User: What is the target, and where does the binder sit?

Advisor: It is a cupin from Halococcus, possibly one domain of a larger protein. The binder, a nanobody, sits on strands bearing hydrophobic and basic side chains and on the neighbouring loops. All structures and effects here come from comparing predicted interfaces, not from measurement.

User: These are the sequences, each numbered sequentially rather than by an antibody scheme.

Target: MSQRTEALLRRADGIEYEPVDAADGLEKGVLVDEARGAPNFAIRRFTLAAGGDVPKHTNEVEHEQYVLSGEYTVGIGDEEHTVSAGDSLLIPAGVVHWYRNEGEQEGAFICAVPNGDDAIELEE

Starting nanobody: QVQLQESGGGLVQAGGSLRLSCAASGSFSSLNPMGWYRQAPGKEREFVATIASSGSAYYADSVKGRFTISRDNAKNTVYLQMNSLKPEDTAVYYCAVIKDIFADSSDGRAYWGQGTQVTVSS

Modelled complex:
Amino acid sequence: MSQRTEALLRRADGIEYEPVDAADGLEKGVLVDEARGAPNFAIRRFTLAAGGDVPKHTNEVEHEQYVLSGEYTVGIGDEEHTVSAGDSLLIPAGVVHWYRNEGEQEGAFICAVPNGDDAIELEE
Amino acid sequence: QVQLQESGGGLVQAGGSLRLSCAASGSFSSLNPMGWYRQAPGKEREFVATIASSGSAYYADSVKGRFTISRDNAKNTVYLQMNSLKPEDTAVYYCAVIKDIFADSSDGRAYWGQGTQVTVSS
Repeated sequence: MSQRTEALLRRADGIEYEPVDAADGLEKGVLVDEARGAPNFAIRRFTLAAGGDVPKHTNEVEHEQYVLSGEYTVGIGDEEHTVSAGDSLLIPAGVVHWYRNEGEQEGAFICAVPNGDDAIELEE
Repeated sequence: QVQLQESGGGLVQAGGSLRLSCAASGSFSSLNPMGWYRQAPGKEREFVATIASSGSAYYADSVKGRFTISRDNAKNTVYLQMNSLKPEDTAVYYCAVIKDIFADSSDGRAYWGQGTQVTVSS
């Protein structure tokens, strides 16, 4: 693990957002990550447009999320949840999840993810 | 390890069609999206299409209406039907199995195939 001592501040208007290829209406802004000196995990901000859809998938590492705005549906394992600002989520590695924004307001959430990838075999 | 084997590339006249296929094997989630990206000489690799295990498909604007992605979940195989091909579609086409929809880097985003050349002559 690299040890870094430099502090970093990124202003909100300096964050570039890009569409996520495997989803509809999802955009990602990388806030801080390993390339910018964060040794253990990255923080990203996502926006999910009204009508947006993130299909069922799994991740090789866990994701922690905090909802900033909007109201949208998240499937986690066998359960569905409507989330809104202030809600927190844990998506464990290997757990099937998806997102759908059936409302008229853009959703937004912070997502923290550990650095590095592990292969996880999943049968669903 | 994930292995991806692409086929179906080649030389075709403008207006023609090609069908690409890619079989994936190894240690990956069959629920994750599969897809196609392409890279023309001197350009960055660009998104073409992805398809979720549910069958929901997503396309780059430049190919909508001309390309159709499909998958056979039982065979872990993804297909790209390319119709009405144009010279600007000339590129190496790469098969992808998505590792993390949210990943920032190409290596973190997907497992990649070796690529298959598609050349569209005018």

Each mutant is compared with the parent, the best design so far. What does A52L+F102L do?

Advisor: Binder Ala52 touches target Pro55, while Phe102 in CDR3 nestles among target Leu26, Phe46, His63 and Tyr99. The modelled interface deteriorates, and the mutant cannot be placed reliably. Leucine may fill that aromatic pocket poorly, or the larger residue 52 may crowd Pro55.

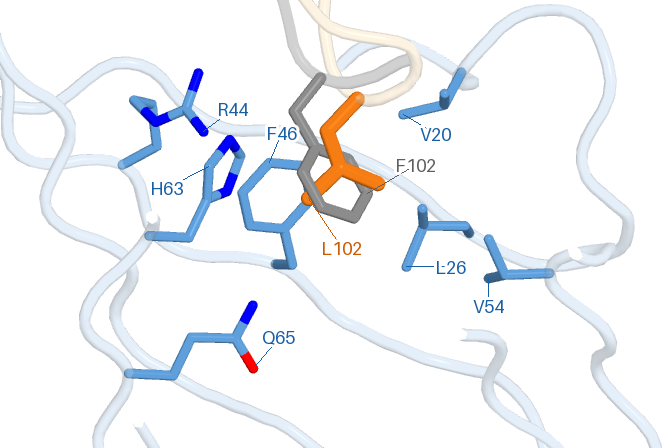
F102L near target Leu26, Phe46 and His63, with the old side chain gray, the new one orange and target residues blue. Dashes in these pictures mark polar contacts in a single prediction; the discussion ignores those that don't recur across predictions.

User: What about S30M+L31F+I101W?

Advisor: In CDR1, Ser30 has no lasting contact and Leu31 meets target Val96. Ile101 in CDR3 lies against target Ala22, Val54, Pro55 and His57. The mutant is expected to be a weaker binder. Its pose is uncertain, but tryptophan may be too bulky for the space isoleucine occupies.

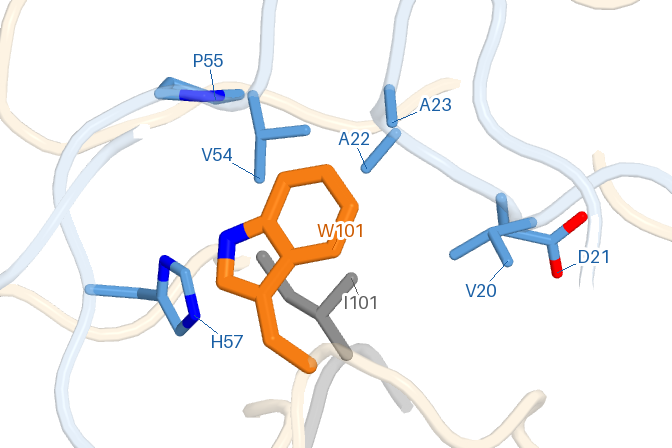
I101W near target Ala22, Val54, Pro55 and His57.

User: And D104Q+D107S, both in CDR3?

Advisor: Asp104 forms a salt bridge with target Lys28 and touches Val30, but lies near the like-charged Asp33. Asp107 makes no regular contact. The prediction is essentially unchanged, so the parent stays. Gln104 only brushes the target, Ser107 stays free, and binder Lys99 gains a salt bridge to target Glu60. Lost attraction and relieved repulsion may roughly cancel.

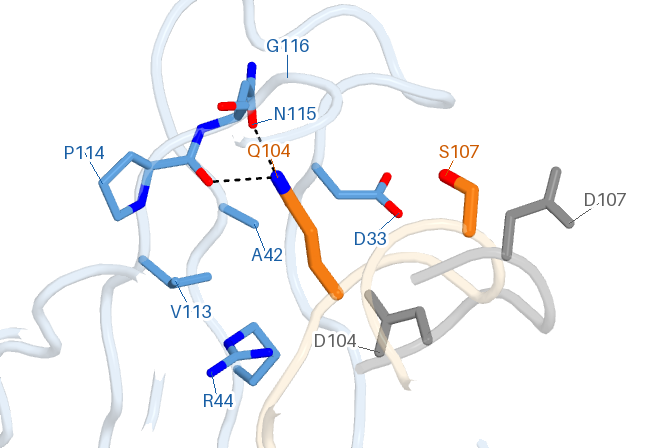
D104Q and D107S with target Asp33, Arg44 and Asn115.

User: How does F28R+I98A+I101F fare?

Advisor: Binder Phe28 has no stable partner, Ile98 grazes target Ala22, and Ile101 sits between the target's Ala22 and His57 loops. It comes out behind in the prediction, without a dependable pose. An aromatic at 101 again may fit badly, though the other mutations could be responsible.

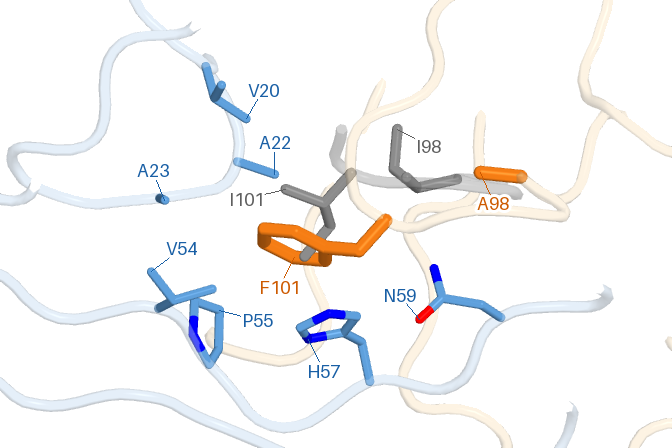
I101F and I98A near target Ala22, Pro55 and His57.

User: What happens with S29G+L31Y+D104Y?

Advisor: Ser29 hydrogen-bonds to target Thr58, Leu31 rests on target Val96, and Asp104 pairs with target Lys28. The predicted effect is negative. No convincing complex emerges, perhaps because two polar contacts are removed while two large rings need room.

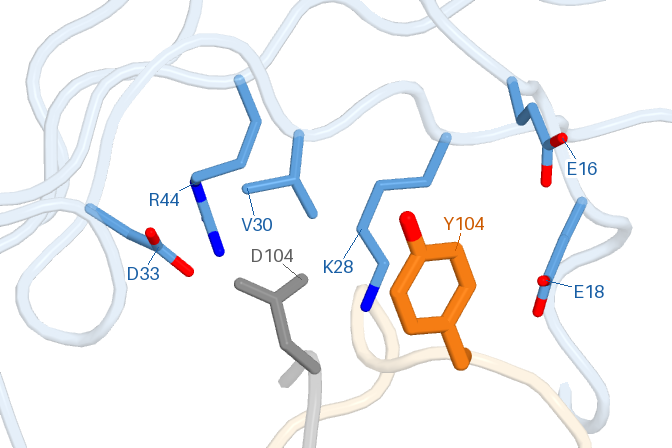
D104Y laid onto the parent's pose, near target Lys28, Val30 and Asp33.

User: And S54D+Y58N+R109Y?

Advisor: In CDR2, Ser54 is free, while Tyr58 covers target Ala22, Ala23, Asp24 and Pro55 and hydrogen-bonds to Asp53. Arg109 in CDR3 forms a salt bridge with target Asp21. The modelled interface improves, and this becomes the parent. Asp54 remains free, Asn58 and Tyr109 only skim the target's Asp21 loop, and binder Phe102 loses its backbone bond to target Lys28. These sparser contacts do not explain the gain.

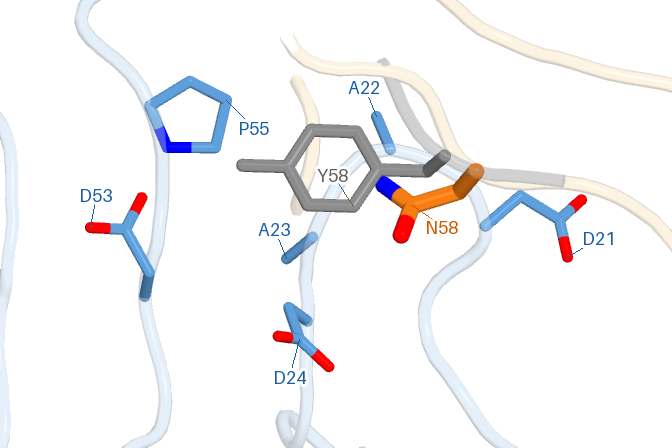
Y58N beside target Asp21, Ala22, Ala23 and Asp24.

User: What does N32S+I101S+D104K do?

Advisor: Asn32 touches target His57 and bonds to the Thr58 backbone. Ile101 meets target Ala22, Pro55 and His57, and Asp104 now pairs with both target Lys28 and Arg44. This is predicted to impair binding greatly, leaving no trustworthy pose. Serine probably gives up hydrophobic contact at 101, and lysine would face two positive charges.

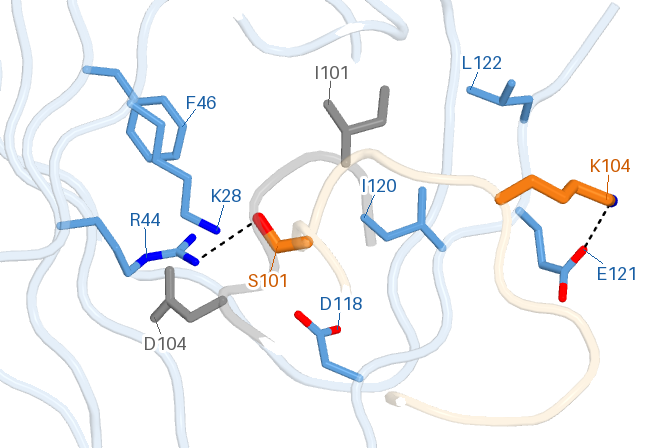
I101S and D104K with target Lys28, Arg44 and Phe46.

User: How about S29T+K99E?

Advisor: Ser29 bonds to target Thr58, and binder Lys99 lightly contacts target Thr58, Asn59 and Glu60. The mutant comes out behind in the prediction. Thr29 merely grazes Thr58, and Glu99 presses against the like-charged Glu60. The lost hydrogen bond and the repulsion are both plausible causes.

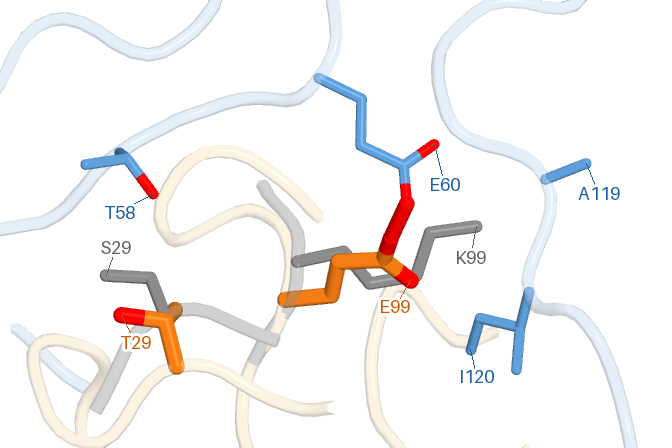
K99E and S29T near target Thr58 and Glu60.

User: And P33I+K99R?

Advisor: Pro33 in CDR1 touches target Ala22, and Lys99 lies loosely beside target Glu60. The predicted effect is neutral, and the parent is kept. Ile33 reaches target His57 as well, and Arg99 gains a salt bridge and backbone bond with Glu60. However, binder Asn32 loses its contacts and Thr50 its bond to target Asp21, which may offset those gains.

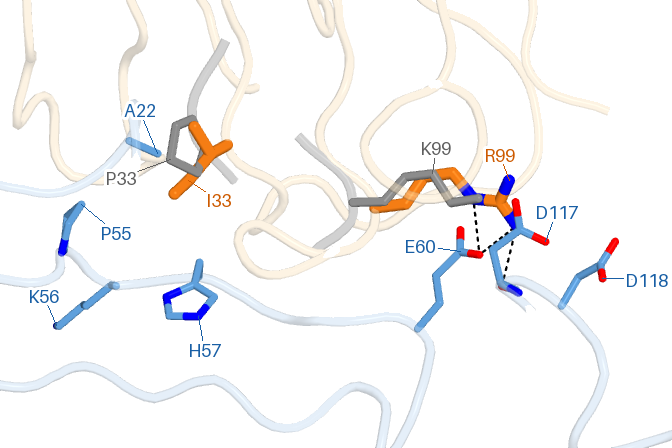
K99R and P33I near target Ala22, His57 and Glu60.

User: What comes of N58K+Y109H?

Advisor: Asn58 and Tyr109 both make glancing contact around target Asp21 and Ala22. The mutant comes out level in the prediction and is not adopted. Lys58 bonds to the backbone of target Val20, Asp21 and Ala23, but His109 disengages and Thr50 loses its Asp21 bond, possibly an even trade.

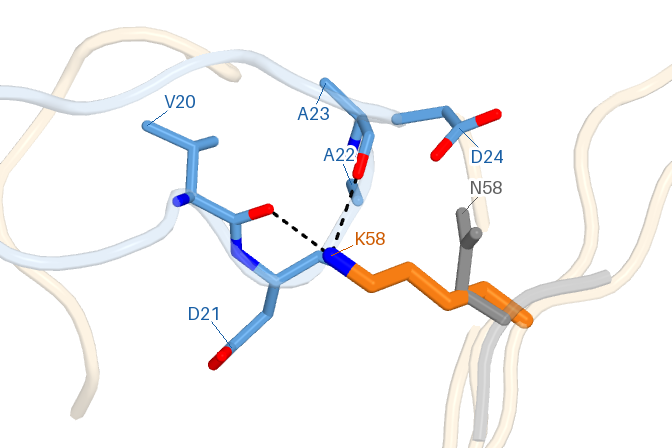
N58K beside target Val20, Asp21 and Ala23.

User: What about L31R+N58Y+D104S?

Advisor: Leu31 contacts target Val96, Asn58 skims the target's Asp21 loop, and Asp104 pairs with target Lys28 and Arg44. A weaker binder is expected, with no settled pose. Arginine may suit valine poorly, and serine cannot form salt bridges. The restored Tyr58 cannot be judged separately.

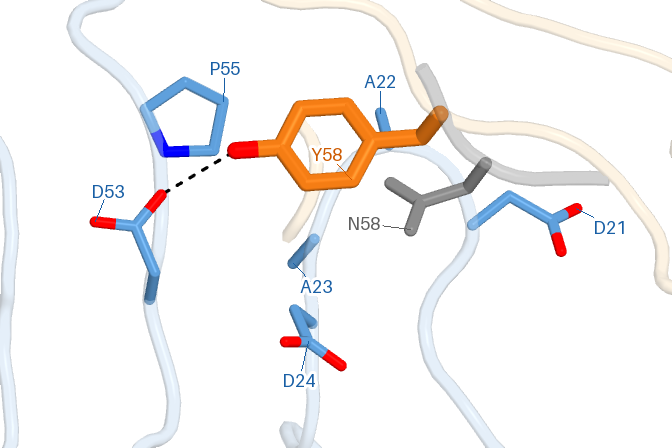
N58Y near target Ala22, Ala23, Asp24 and Pro55.

User: And N58G+Y109R?

Advisor: Both old residues lightly touch target Asp21 and Ala22. The modelled interface deteriorates. Neither new residue keeps a contact, so Arg109 does not recover its original salt bridge, and Thr50 loses its bond to Asp21. The binder seems to hold this loop less well.

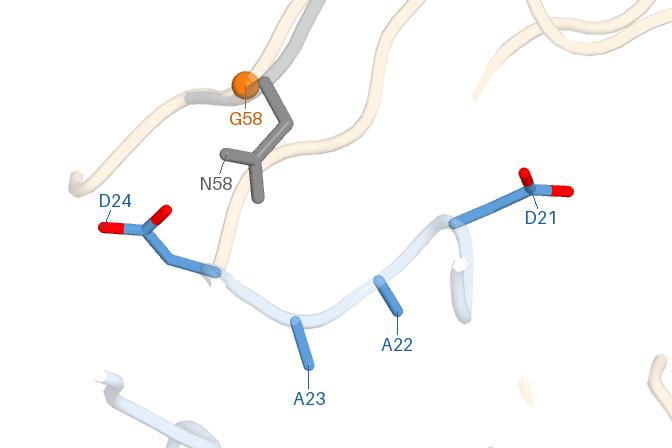
N58G beside target Asp21, Ala22, Ala23 and Asp24.

User: How does K99N+D100N+F102Y do?

Advisor: Binder Lys99 brushes target Glu60, Asp100 hydrogen-bonds to target Asn59 and His63, and Phe102 fills the pocket by target Phe46. The predicted effect is strongly negative, and the pose is unresolved. Asp100's charge may matter beside the histidine, but three adjacent mutations cannot be disentangled.

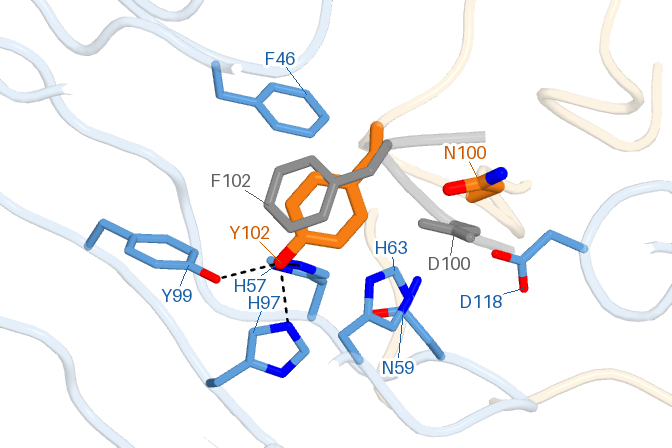
F102Y and D100N near target Phe46, Asn59 and His63.

User: What of S29T+Y111R?

Advisor: Ser29 bonds to target Thr58, and Tyr111 in CDR3 to target Glu60. This is predicted to impair binding. Neither replacement holds a contact, despite arginine's complementary charge, and binder Pro33 loses target Ala22. Losing both hydrogen bonds probably loosens this edge.

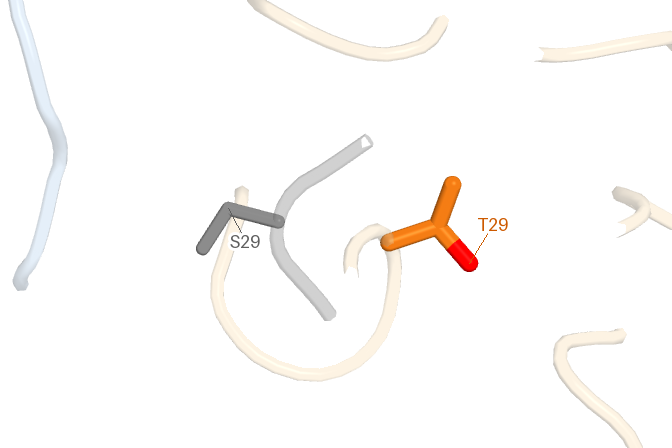
S29T, with the parent laid onto the mutant's pose and no target residue close enough to draw.

User: And D100R+I101L?

Advisor: Asp100 bonds to target Asn59 and His63, and Ile101 leans on target Ala22, Pro55 and His57. The mutant falls far behind in the prediction and has no credible placement. A long cation probably cannot replace the short acid's bonds, and leucine's different branching may add to the loss.

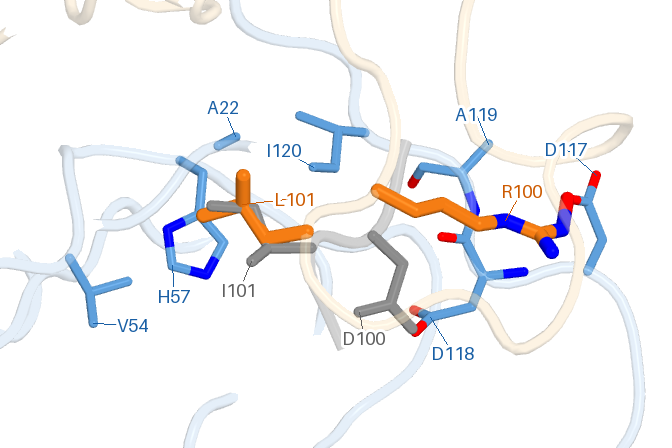
I101L and D100R with target Ala22, Val54 and His57.

User: What does P33F+F102Y do?

Advisor: Pro33 touches only target Ala22. Phe102 contacts target Leu26, Phe46, Val54, His63 and Tyr99, with a backbone bond to Arg44. The mutant is expected to be a stronger binder and becomes the parent.

Phe33 spans target Ala22, Pro55 and His57. Tyr102 lies against target Phe46, His57, Asn59 and His63, hydrogen-bonds to His57, and bonds through its backbone to Lys28. Binder Asn58 gains bonds to the target's Asp21 loop, while Asn32 lets go. Broader ring contact and a satisfied hydroxyl may both help. The earlier loss with F102Y therefore probably reflects the accompanying mutations.

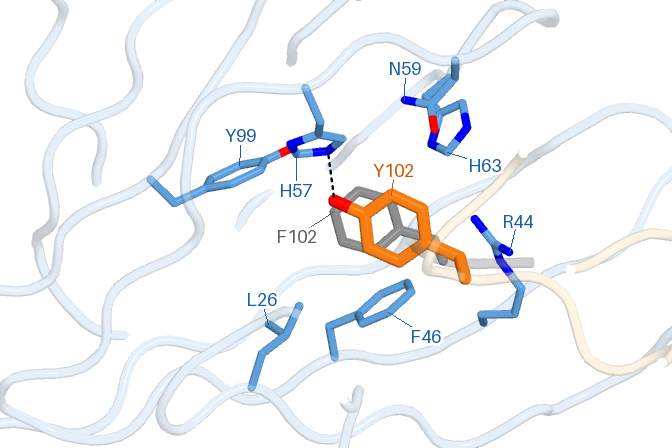
F102Y near target Phe46, His57, Asn59 and His63.

User: And F28I+N32A?

Advisor: Neither CDR1 residue has a persistent target contact in this parent. The predicted effect is positive, and both mutations are kept. The new residues also stay clear of the target, while Tyr102 gains contact with target Val20. Any benefit is presumably indirect, perhaps through the shape of CDR1.

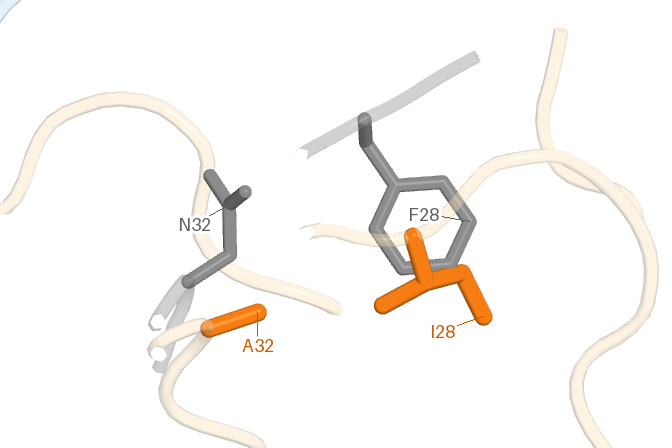
F28I and N32A, with no target residue near enough to draw.

User: Which design is best overall?

Advisor: The one carrying F28I+N32A+P33F+S54D+Y58N+F102Y+R109Y. It comes out far ahead of the start in the prediction, with a confidently modelled interface.

Its sequence is: QVQLQESGGGLVQAGGSLRLSCAASGSISSLAFMGWYRQAPGKEREFVATIASDGSANYADSVKGRFTISRDNAKNTVYLQMNSLKPEDTAVYYCAVIKDIYADSSDGYAYWGQGTQVTVSS

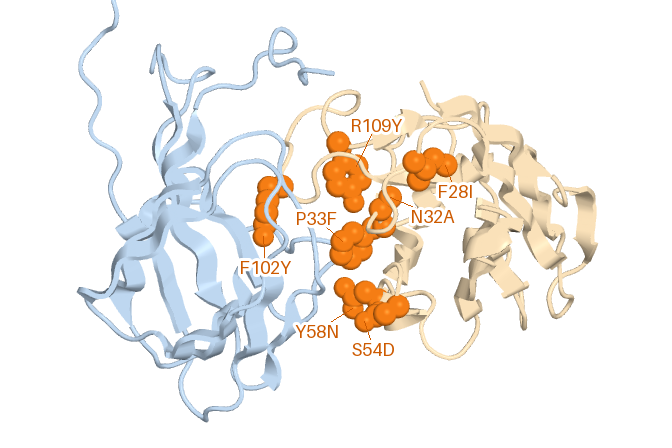
The whole final complex, with the target pale blue, the binder pale orange and side chains that differ from the start as orange spheres.

User: So what does this target want from a binder?

Advisor: The predictions favor an aromatic at binder position 102, by target Phe46 and His63, with tyrosine able to bond to His57. Isoleucine at 101 and phenylalanine at 33 cover target Ala22 and His57, while Leu31 and Ala52 meet target Val96 and Pro55. Binder Tyr37, Thr50 and Asn58 hydrogen-bond to the target's Asp21 loop, supported by Phe47. Asp104 complements target Lys28, although a mutant with glutamine there holds level.

The predictions argue against replacing Ile101 or Asp100, bulky residues at 31, a positive charge at 104 and a negative one at 99. Since every mutant combines mutations, these preferences are inferences rather than isolated effects.